# Side-chain changes in a minibinder designed against a GNAT family N-acetyltransferase

Target, a GNAT family N-acetyltransferase from Enterococcaceae: MEEKNVEIKVNEPLSVEEVAAVYEETAFDKPIEDKNRLQDMINHTPLVFSAWCNGTLLGFARCLTDFEYFCYLSDILILPAYQKQGIGKMLVNEIEQYLGNRTTISLRADEKALGFYKQFDFQPTDKMYRIHREG

Starting minibinder, 84 residues: MESPEEFIERLRREGNISDDAIVEYVKRRTGDPEAARRARDLLAQLREAFRALIPNPTPEEVGAAKASIARVVLRILGLFPPRQ

A model of the two together, with the target as the first chain:
Amino acid sequence: MEEKNVEIKVNEPLSVEEVAAVYEETAFDKPIEDKNRLQDMINHTPLVFSAWCNGTLLGFARCLTDFEYFCYLSDILILPAYQKQGIGKMLVNEIEQYLGNRTTISLRADEKALGFYKQFDFQPTDKMYRIHREG
Amino acid sequence: MESPEEFIERLRREGNISDDAIVEYVKRRTGDPEAARRARDLLAQLREAFRALIPNPTPEEVGAAKASIARVVLRILGLFPPRQ
């Protein structure tokens, strides 16, 4: 049961300062110094779930999706002090419920997150191709 | 002048990360009473969230959380220098 006064919100407006702070504290490699670019990334993300307690943002998940067939879970991140309390599970459950069972959800898992994803129906795959760009 | 990271690390070594110390640091760095009030509010909100969500934390977990919360507040307030 993940009811510890955490509220999940859908497409709640997030300030670039809040988002940058969460990225920095979770060591995500995003262009947090370029505030205009970060704002554009947020503005072009069609689906964002955010986790709140006592009016404070604890984490979020960004979904690039057509709402029908494909979803790429680009980021799912929780501030370190609040990890391992089931909040990440709440975020994934909300994404699945929102998109329904016909939308495929894909992600790239970092090595430390493999245990987390085992509690869901995600299946590993070796068919992802990637070109690195300058970033 | 002491950077945000140096400040938090010093408080960690001293074992005394307190809301008052962080708010005073914000006052010194910004000269802005509104930033200081916002720092106190953010600290209180994040500390209460930690207490509500983390059952029976060890002293080590409490210390780590205080440092993490302090960093988050200072980042939200824009006090960390840009990364290279």

The site comprised an acidic helical stretch of the target (Ala21, Glu24, Glu25), a strand region (Cys53 to Leu58) and a loop (Leu79 to Gln85). In the starting model, binder helix 3 lay against the strand region and target Tyr82, while binder helix 4 faced the acidic stretch and target Leu79.

All structures and outcomes described here were computed, and none has been verified by experiment. Each variant was built from and compared with the template, meaning the best design up to that point. Changed residues always belong to the binder.

## 1. Arg75→Asn

Predicted binding of the target deteriorated after Arg75→Asn. In the template, this helix 4 arginine lay against target Ala21 and formed salt bridges with target Glu24 and Glu25. Asparagine is neutral and much shorter, so it probably could not replace those interactions. The variant could not be placed reliably on the target and was set aside.

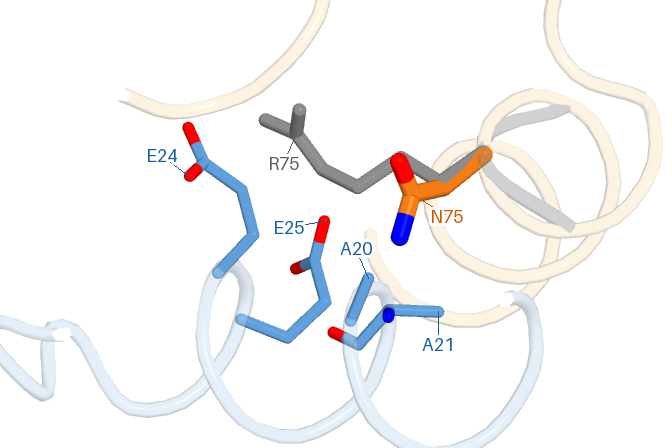
Arg75→Asn laid onto the template's pose, with the old side chain in gray, the new one in orange and target Ala20, Ala21, Glu24 and Glu25 in blue. Dashes in these pictures mark polar contacts in a single prediction; some don't hold up in repeat predictions, and the text doesn't count them.

## 2. Glu48→Tyr + Arg75→Ala

The modelled grip of the Glu48→Tyr + Arg75→Ala variant loosened. Glu48, in helix 3, had rested against target Asn54, and Arg75 had paired with the target's glutamates. No dependable binding arrangement emerged. Removing the positive charge again offered a plausible explanation, although the tyrosine's share could not be separated. Neither change was kept.

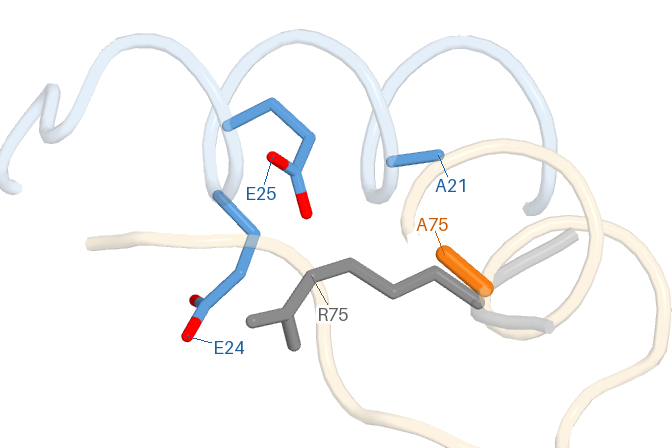
Arg75→Ala laid onto the template's pose, beside target Ala21, Glu24 and Glu25.

## 3. Ile17→Leu + Phe50→Tyr

Ile17→Leu + Phe50→Tyr was predicted to be beneficial for binding. Loop position 17 had no persistent contact with the target before or after. In helix 3, Phe50 had only grazed target Ala81 and Tyr82, whereas Tyr50 settled against both. Tyrosine retains the aromatic ring and extends it with a hydroxyl, which may suit a partly exposed loop surface. The contacts pointed to position 50, but neither change was tested alone. Both entered the template.

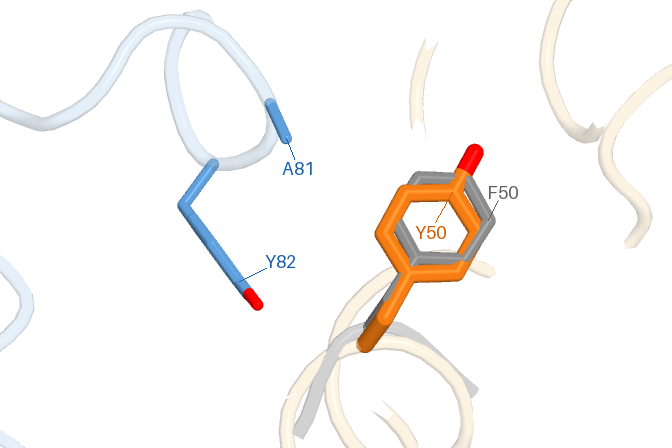
Phe50→Tyr beside target Ala81 and Tyr82.

## 4. Leu53→Ser

Computed binding deteriorated sharply after Leu53→Ser. The helix 3 leucine had made nonpolar contact with target Val6 and Cys53. A small, polar serine would leave much of that surface uncovered, which may explain why the position of the binder became uncertain. Leucine was retained.

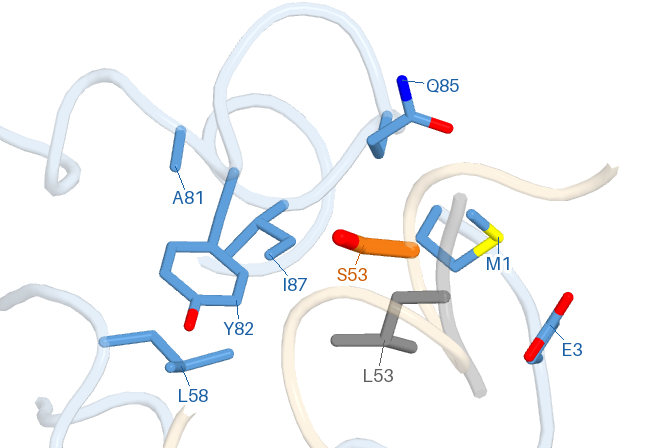
Leu53→Ser laid onto the template's pose, with nearby target residues including Leu58, Ala81 and Tyr82.

## 5. Ile54→Leu

The predicted hold of the Ile54→Leu variant on the target weakened. Ile54, in the loop after helix 3, had leaned on target Gln85, and the leucine variant had no well-defined docking position. The two side chains match in size and hydrophobicity, but isoleucine branches closer to the backbone. Shape therefore seemed to matter, either for the contact or for the loop's conformation. The template was unchanged.

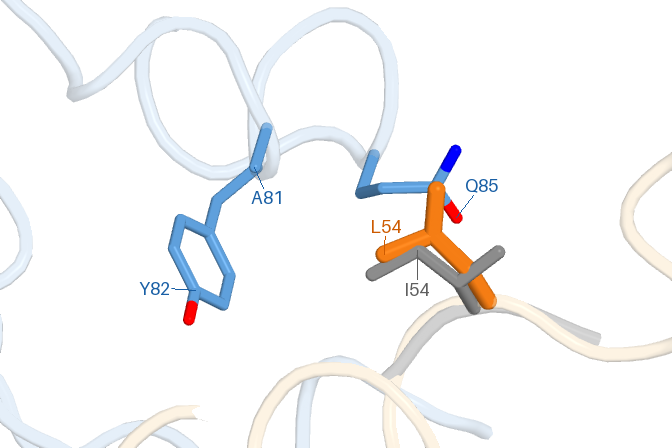
Ile54→Leu beside target Ala81, Tyr82 and Gln85.

## 6. Ala21→Glu

Relative to the template, Ala21→Glu was likely to help binding in the model. This position, in binder helix 2, made no lasting contact with the target as either residue, so the contacts did not explain the gain. An indirect effect on the binder's own structure was possible. Glu21 was carried forward.

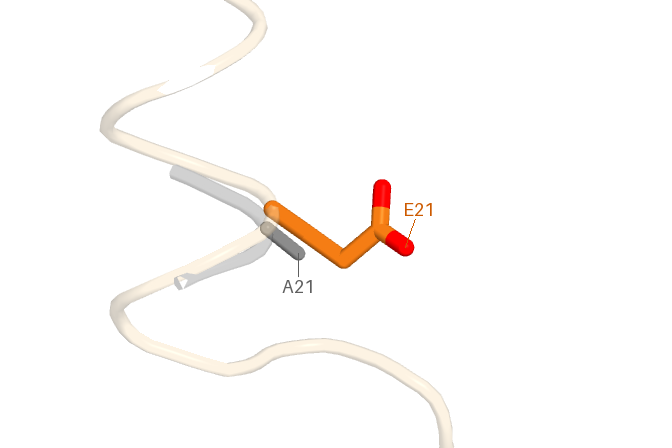
Ala21→Glu in the binder, with no target residue close enough to be drawn.

## 7. Gln45→Ser

Modelled binding declined after Gln45→Ser. In the current template, this helix 3 glutamine made a backbone hydrogen bond with target Asn54 and lay against target Thr56. Serine only brushed those residues. Although also polar, it was apparently too short to engage the strand region, and glutamine stayed.

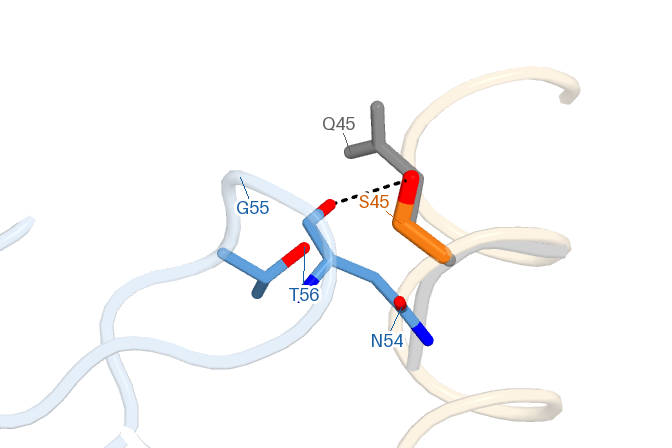
Gln45→Ser beside target Asn54, Gly55 and Thr56.

## 8. Ala49→Leu + Tyr50→Leu

The computed grip of the Ala49→Leu + Tyr50→Leu variant loosened greatly. In helix 3, Ala49 had sat against target Cys53, and Tyr50 against target Ala81 and Tyr82. The variant's placement was unreliable. Leucine may have crowded the first position, failed to replace the flat ring at the second, or both. The pair was discarded.

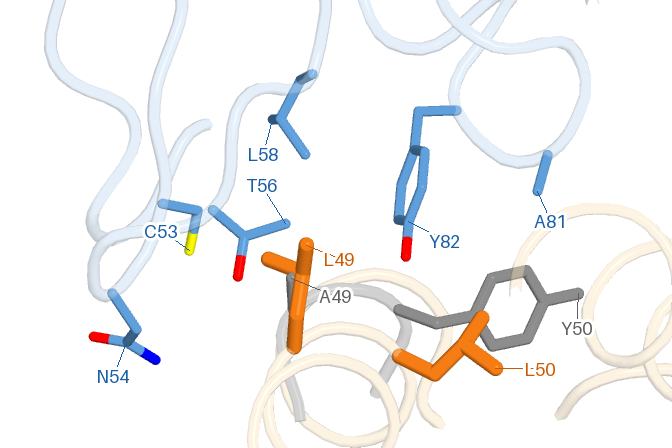
Ala49→Leu + Tyr50→Leu, with target residues including Cys53, Thr56, Ala81 and Tyr82.

## 9. Ala49→Asp

Ala49→Asp was predicted to be strongly detrimental to binding. It put a carboxylate where a methyl group had met target Cys53, and no convincing complex was obtained. Burying a charge is costly, and aspartate is also larger than alanine. Together with the preceding variant, this suggested a tight space suited to a small, uncharged residue. Alanine remained.

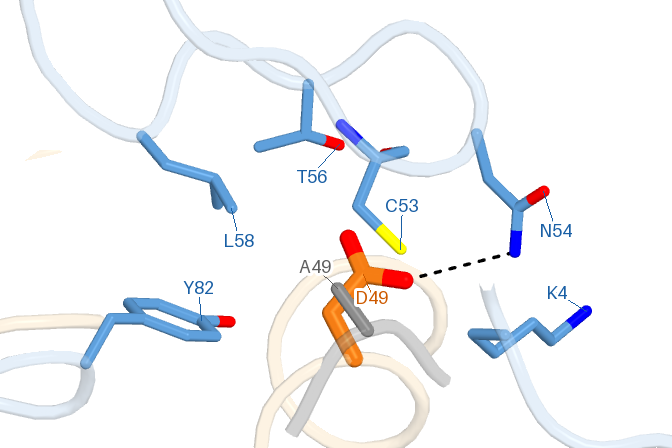
Ala49→Asp, with target residues including Cys53, Thr56, Leu58 and Tyr82.

## 10. Pro55→Thr

Predicted binding fell steeply after Pro55→Thr. This loop proline had made only glancing contact with target Gln85, too little to explain why the variant could no longer be positioned with confidence. Proline restricts the backbone and may have held the loop beside Ile54 in a useful shape. The change was not adopted.

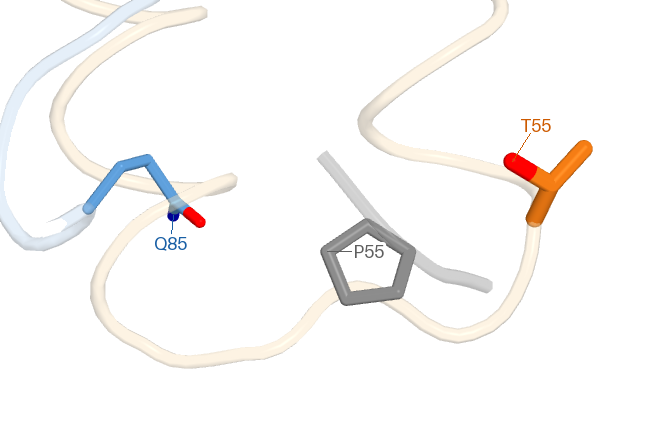
Pro55→Thr laid onto the template's pose, near target Gln85.

## 11. Arg71→Asn

The modelled grip of the Arg71→Asn variant slackened substantially. Arg71, one turn from Arg75 in helix 4, had lain against target Glu25 and formed a salt bridge with it. The variant lacked a trustworthy binding arrangement. As at position 75, a short neutral amide appeared a poor substitute for a long cation facing an acidic surface. Arginine was kept.

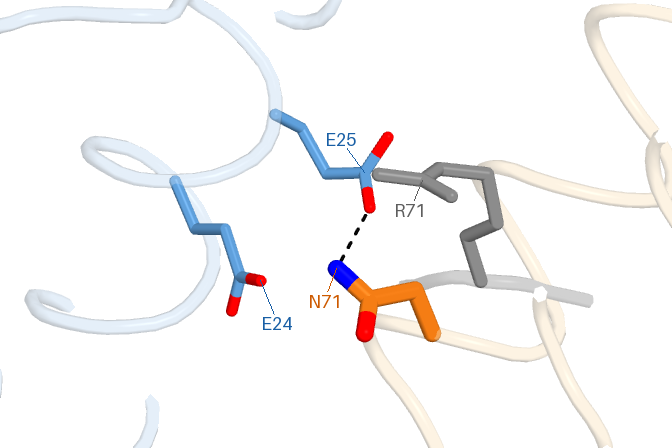
Arg71→Asn beside target Glu24 and Glu25.

## 12. Ala52→Gly + Arg75→Lys

Ala52→Gly + Arg75→Lys was expected to harm binding severely. Ala52, in helix 3, had only skimmed target Asn5, while Arg75 had bridged target Glu24 and Glu25. The bound position became uncertain even though the charge was preserved. Lysine lacks arginine's broad hydrogen-bonding head, but glycine also tends to destabilize helices, so either change could have been responsible. Both were dropped.

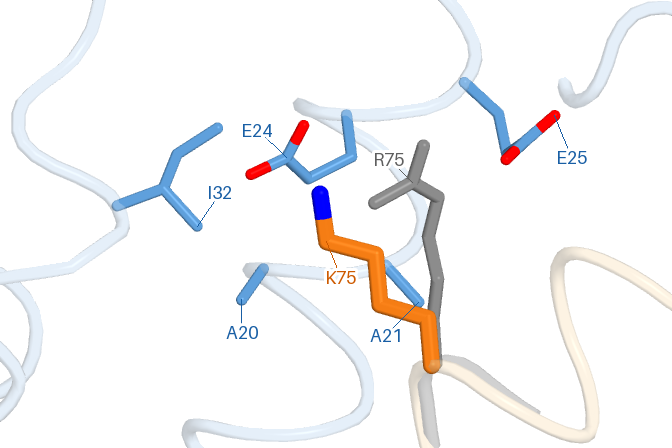
Arg75→Lys laid onto the template's pose, with target residues including Ala21, Glu24 and Glu25.

## 13. Arg71→Ala + Arg83→Ala

Computed binding deteriorated markedly after Arg71→Ala + Arg83→Ala. In the template, Arg71 formed a salt bridge with target Glu25, and Arg83, in the binder's C-terminal loop, formed one with target Glu24. Alanine could supply neither, and no reliable complex was found. The result agreed with a need for positive charge here, without establishing what Arg83 contributed alone. Both arginines stayed.

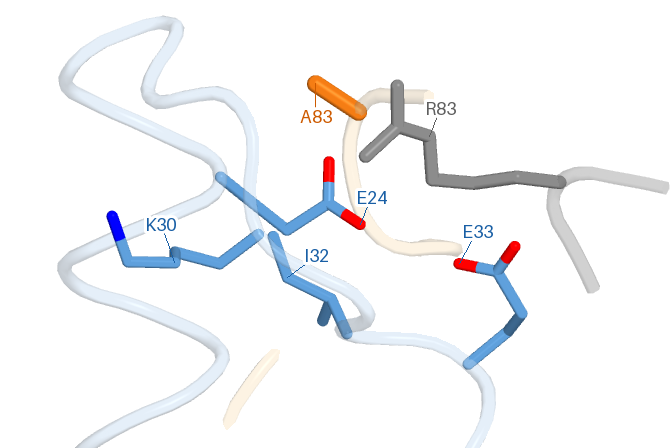
Arg83→Ala laid onto the template's pose, near target Glu24, Lys30, Ile32 and Glu33.

## 14. Val72→Asn

The predicted hold of the Val72→Asn variant was much weaker. This helix 4 valine had nestled against target Glu25 and Leu79, and its replacement left the docking unresolved. Asparagine is similar in size, but its polar amide probably suited the leucine surface poorly. Valine was retained.

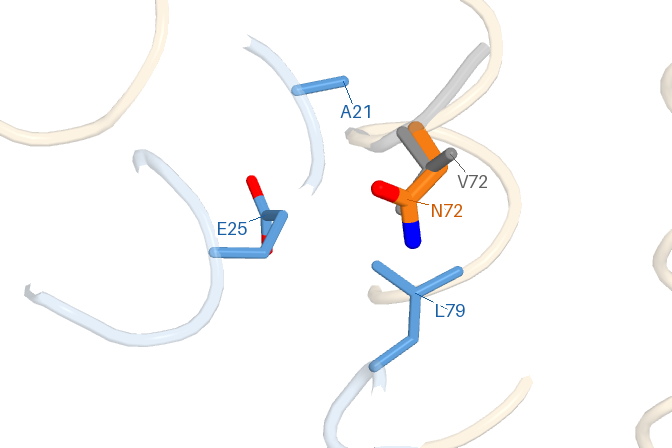
Val72→Asn laid onto the template's pose, beside target Ala21, Glu25 and Leu79.

## 15. Ile76→Phe

Relative to the template, Ile76→Phe was predicted to be detrimental to binding. Ile76, in helix 4, had lightly touched target Glu17, Glu18 and Ala21, and phenylalanine made fuller contact with the latter two. The added contact thus did not account for the outcome. A bulky ring may have been ill suited to this largely acidic surface, and the change was rejected.

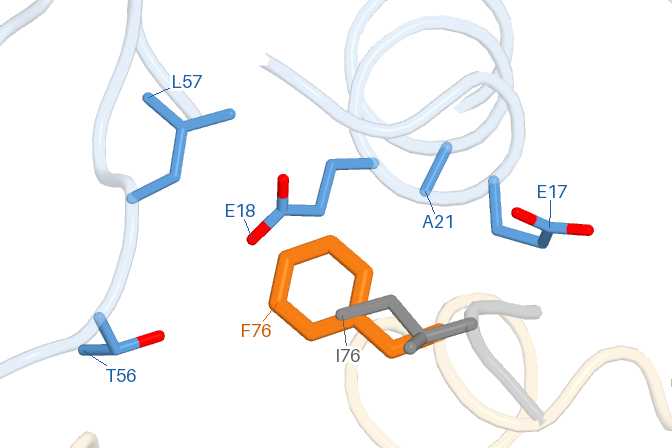
Ile76→Phe, with target residues including Glu17, Glu18 and Ala21.

## 16. Ala44→Leu + Pro55→Asp

Modelled binding worsened greatly after Ala44→Leu + Pro55→Asp. Both original residues had been marginal contacts, Ala44 of helix 3 with target Asn54 and Pro55 with target Gln85. The variant could not be docked dependably. A second large loss on replacing the proline was consistent with a role in shaping the loop, although the leucine may have contributed. The template was unchanged.

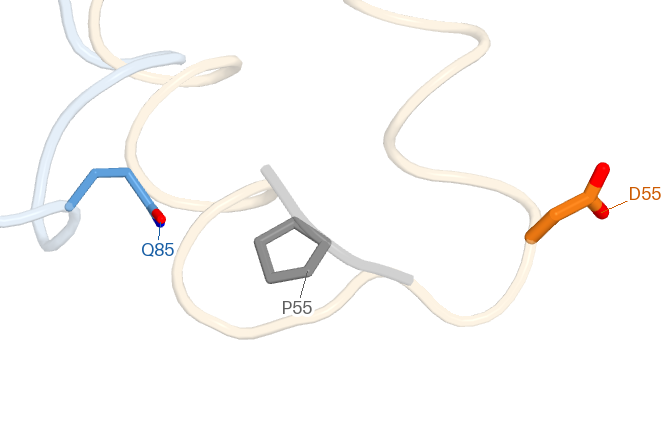
Pro55→Asp laid onto the template's pose, near target Gln85.

## 17. Leu46→His

The computed grip of the Leu46→His variant tightened greatly. Leu46, in helix 3, had lain against target Thr56 and Tyr82 and made a backbone hydrogen bond with Tyr82. Histidine preserved these contacts and added a further hydrogen bond to Tyr82. Its ring can both cover a surface and form hydrogen bonds, which probably suited these hydroxyl-bearing neighbors.

Nearby contacts shifted as well. Binder Ala49 gained contact with target Thr56 and Tyr82, and binder Gln45 exchanged its backbone hydrogen bond with target Asn54 for one with Thr56. Gln45 lost its packing against Thr56, as did binder Arg75 against target Glu25. The gain may therefore have partly reflected a reseating of helix 3. This variant became the template.

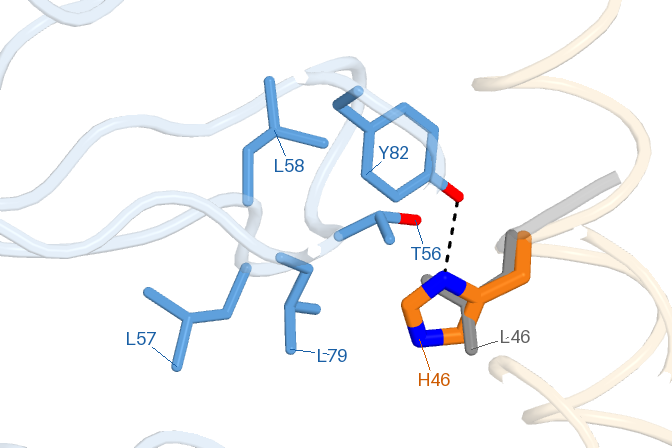
Leu46→His, with target residues including Thr56, Leu58, Leu79 and Tyr82.

## 18. Ser68→His

Ser68→His was expected to be unfavorable for binding. Ser68, in helix 4, formed a hydrogen bond with target Glu25. Histidine also made that bond and additionally met target Pro80, so no lost contact explained the decline. The larger ring may have fitted less comfortably between the two. Serine was kept.

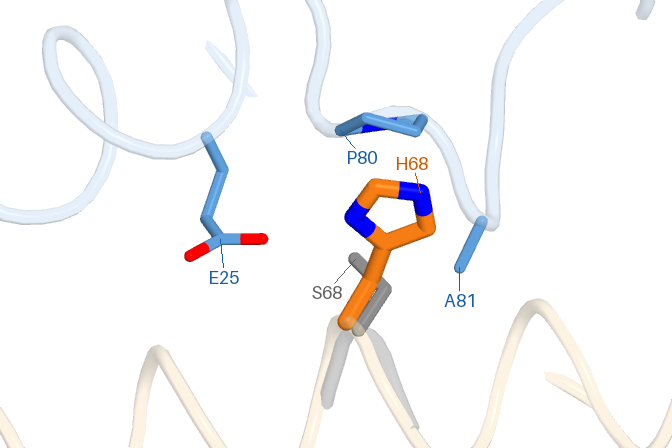
Ser68→His beside target Glu25, Pro80 and Ala81.

## Final design

The best design overall was variant 17, which differed from the start by Ile17→Leu + Ala21→Glu + Leu46→His + Phe50→Tyr. It was predicted to bind far better than the starting design, and its interface was modelled with confidence.

Final sequence: MESPEEFIERLRREGNLSDDEIVEYVKRRTGDPEAARRARDLLAQHREAYRALIPNPTPEEVGAAKASIARVVLRILGLFPPRQ

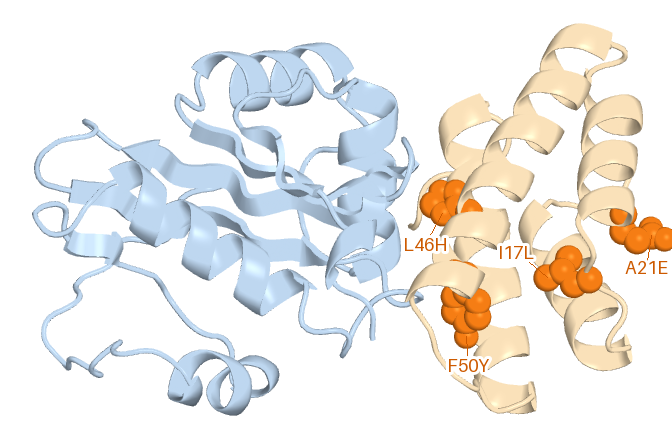
The whole final complex, with the target in pale blue, the binder in pale orange and side chains that differ from the start as orange spheres.

## What the predictions favored for this target

Around target Tyr82 and the strand region, the predictions favored a closely fitted helix 3. Its key residues were a hydrogen-bonding ring at binder position 46 (His), a small uncharged residue at 49 (Ala) and a hydrophobic one at 53 (Leu), which in the final model met target Val6, Cys53, Leu58 and Tyr82. A long polar side chain was preferred at 45 (Gln), and an aromatic one at 50 (Tyr) covered target Ala81 and Tyr82. The following loop did best with Ile54 and Pro55 intact.

Against target Glu24 and Glu25, the predictions favored arginines at binder positions 71 and 75, accompanied by a small hydrogen-bonding residue at 68 (Ser) and a compact nonpolar one at 72 (Val) facing target Leu79. Binder Glu21 was also favored, for reasons the contacts did not reveal.

The changes to avoid, on these predictions, were neutralizing the helix 4 arginines, placing polar or charged groups at 49, 53 or 72, shortening Gln45 and altering Ile54 or Pro55. Larger rings at 68 and 76 were also disfavored, since both added contact yet lowered predicted binding.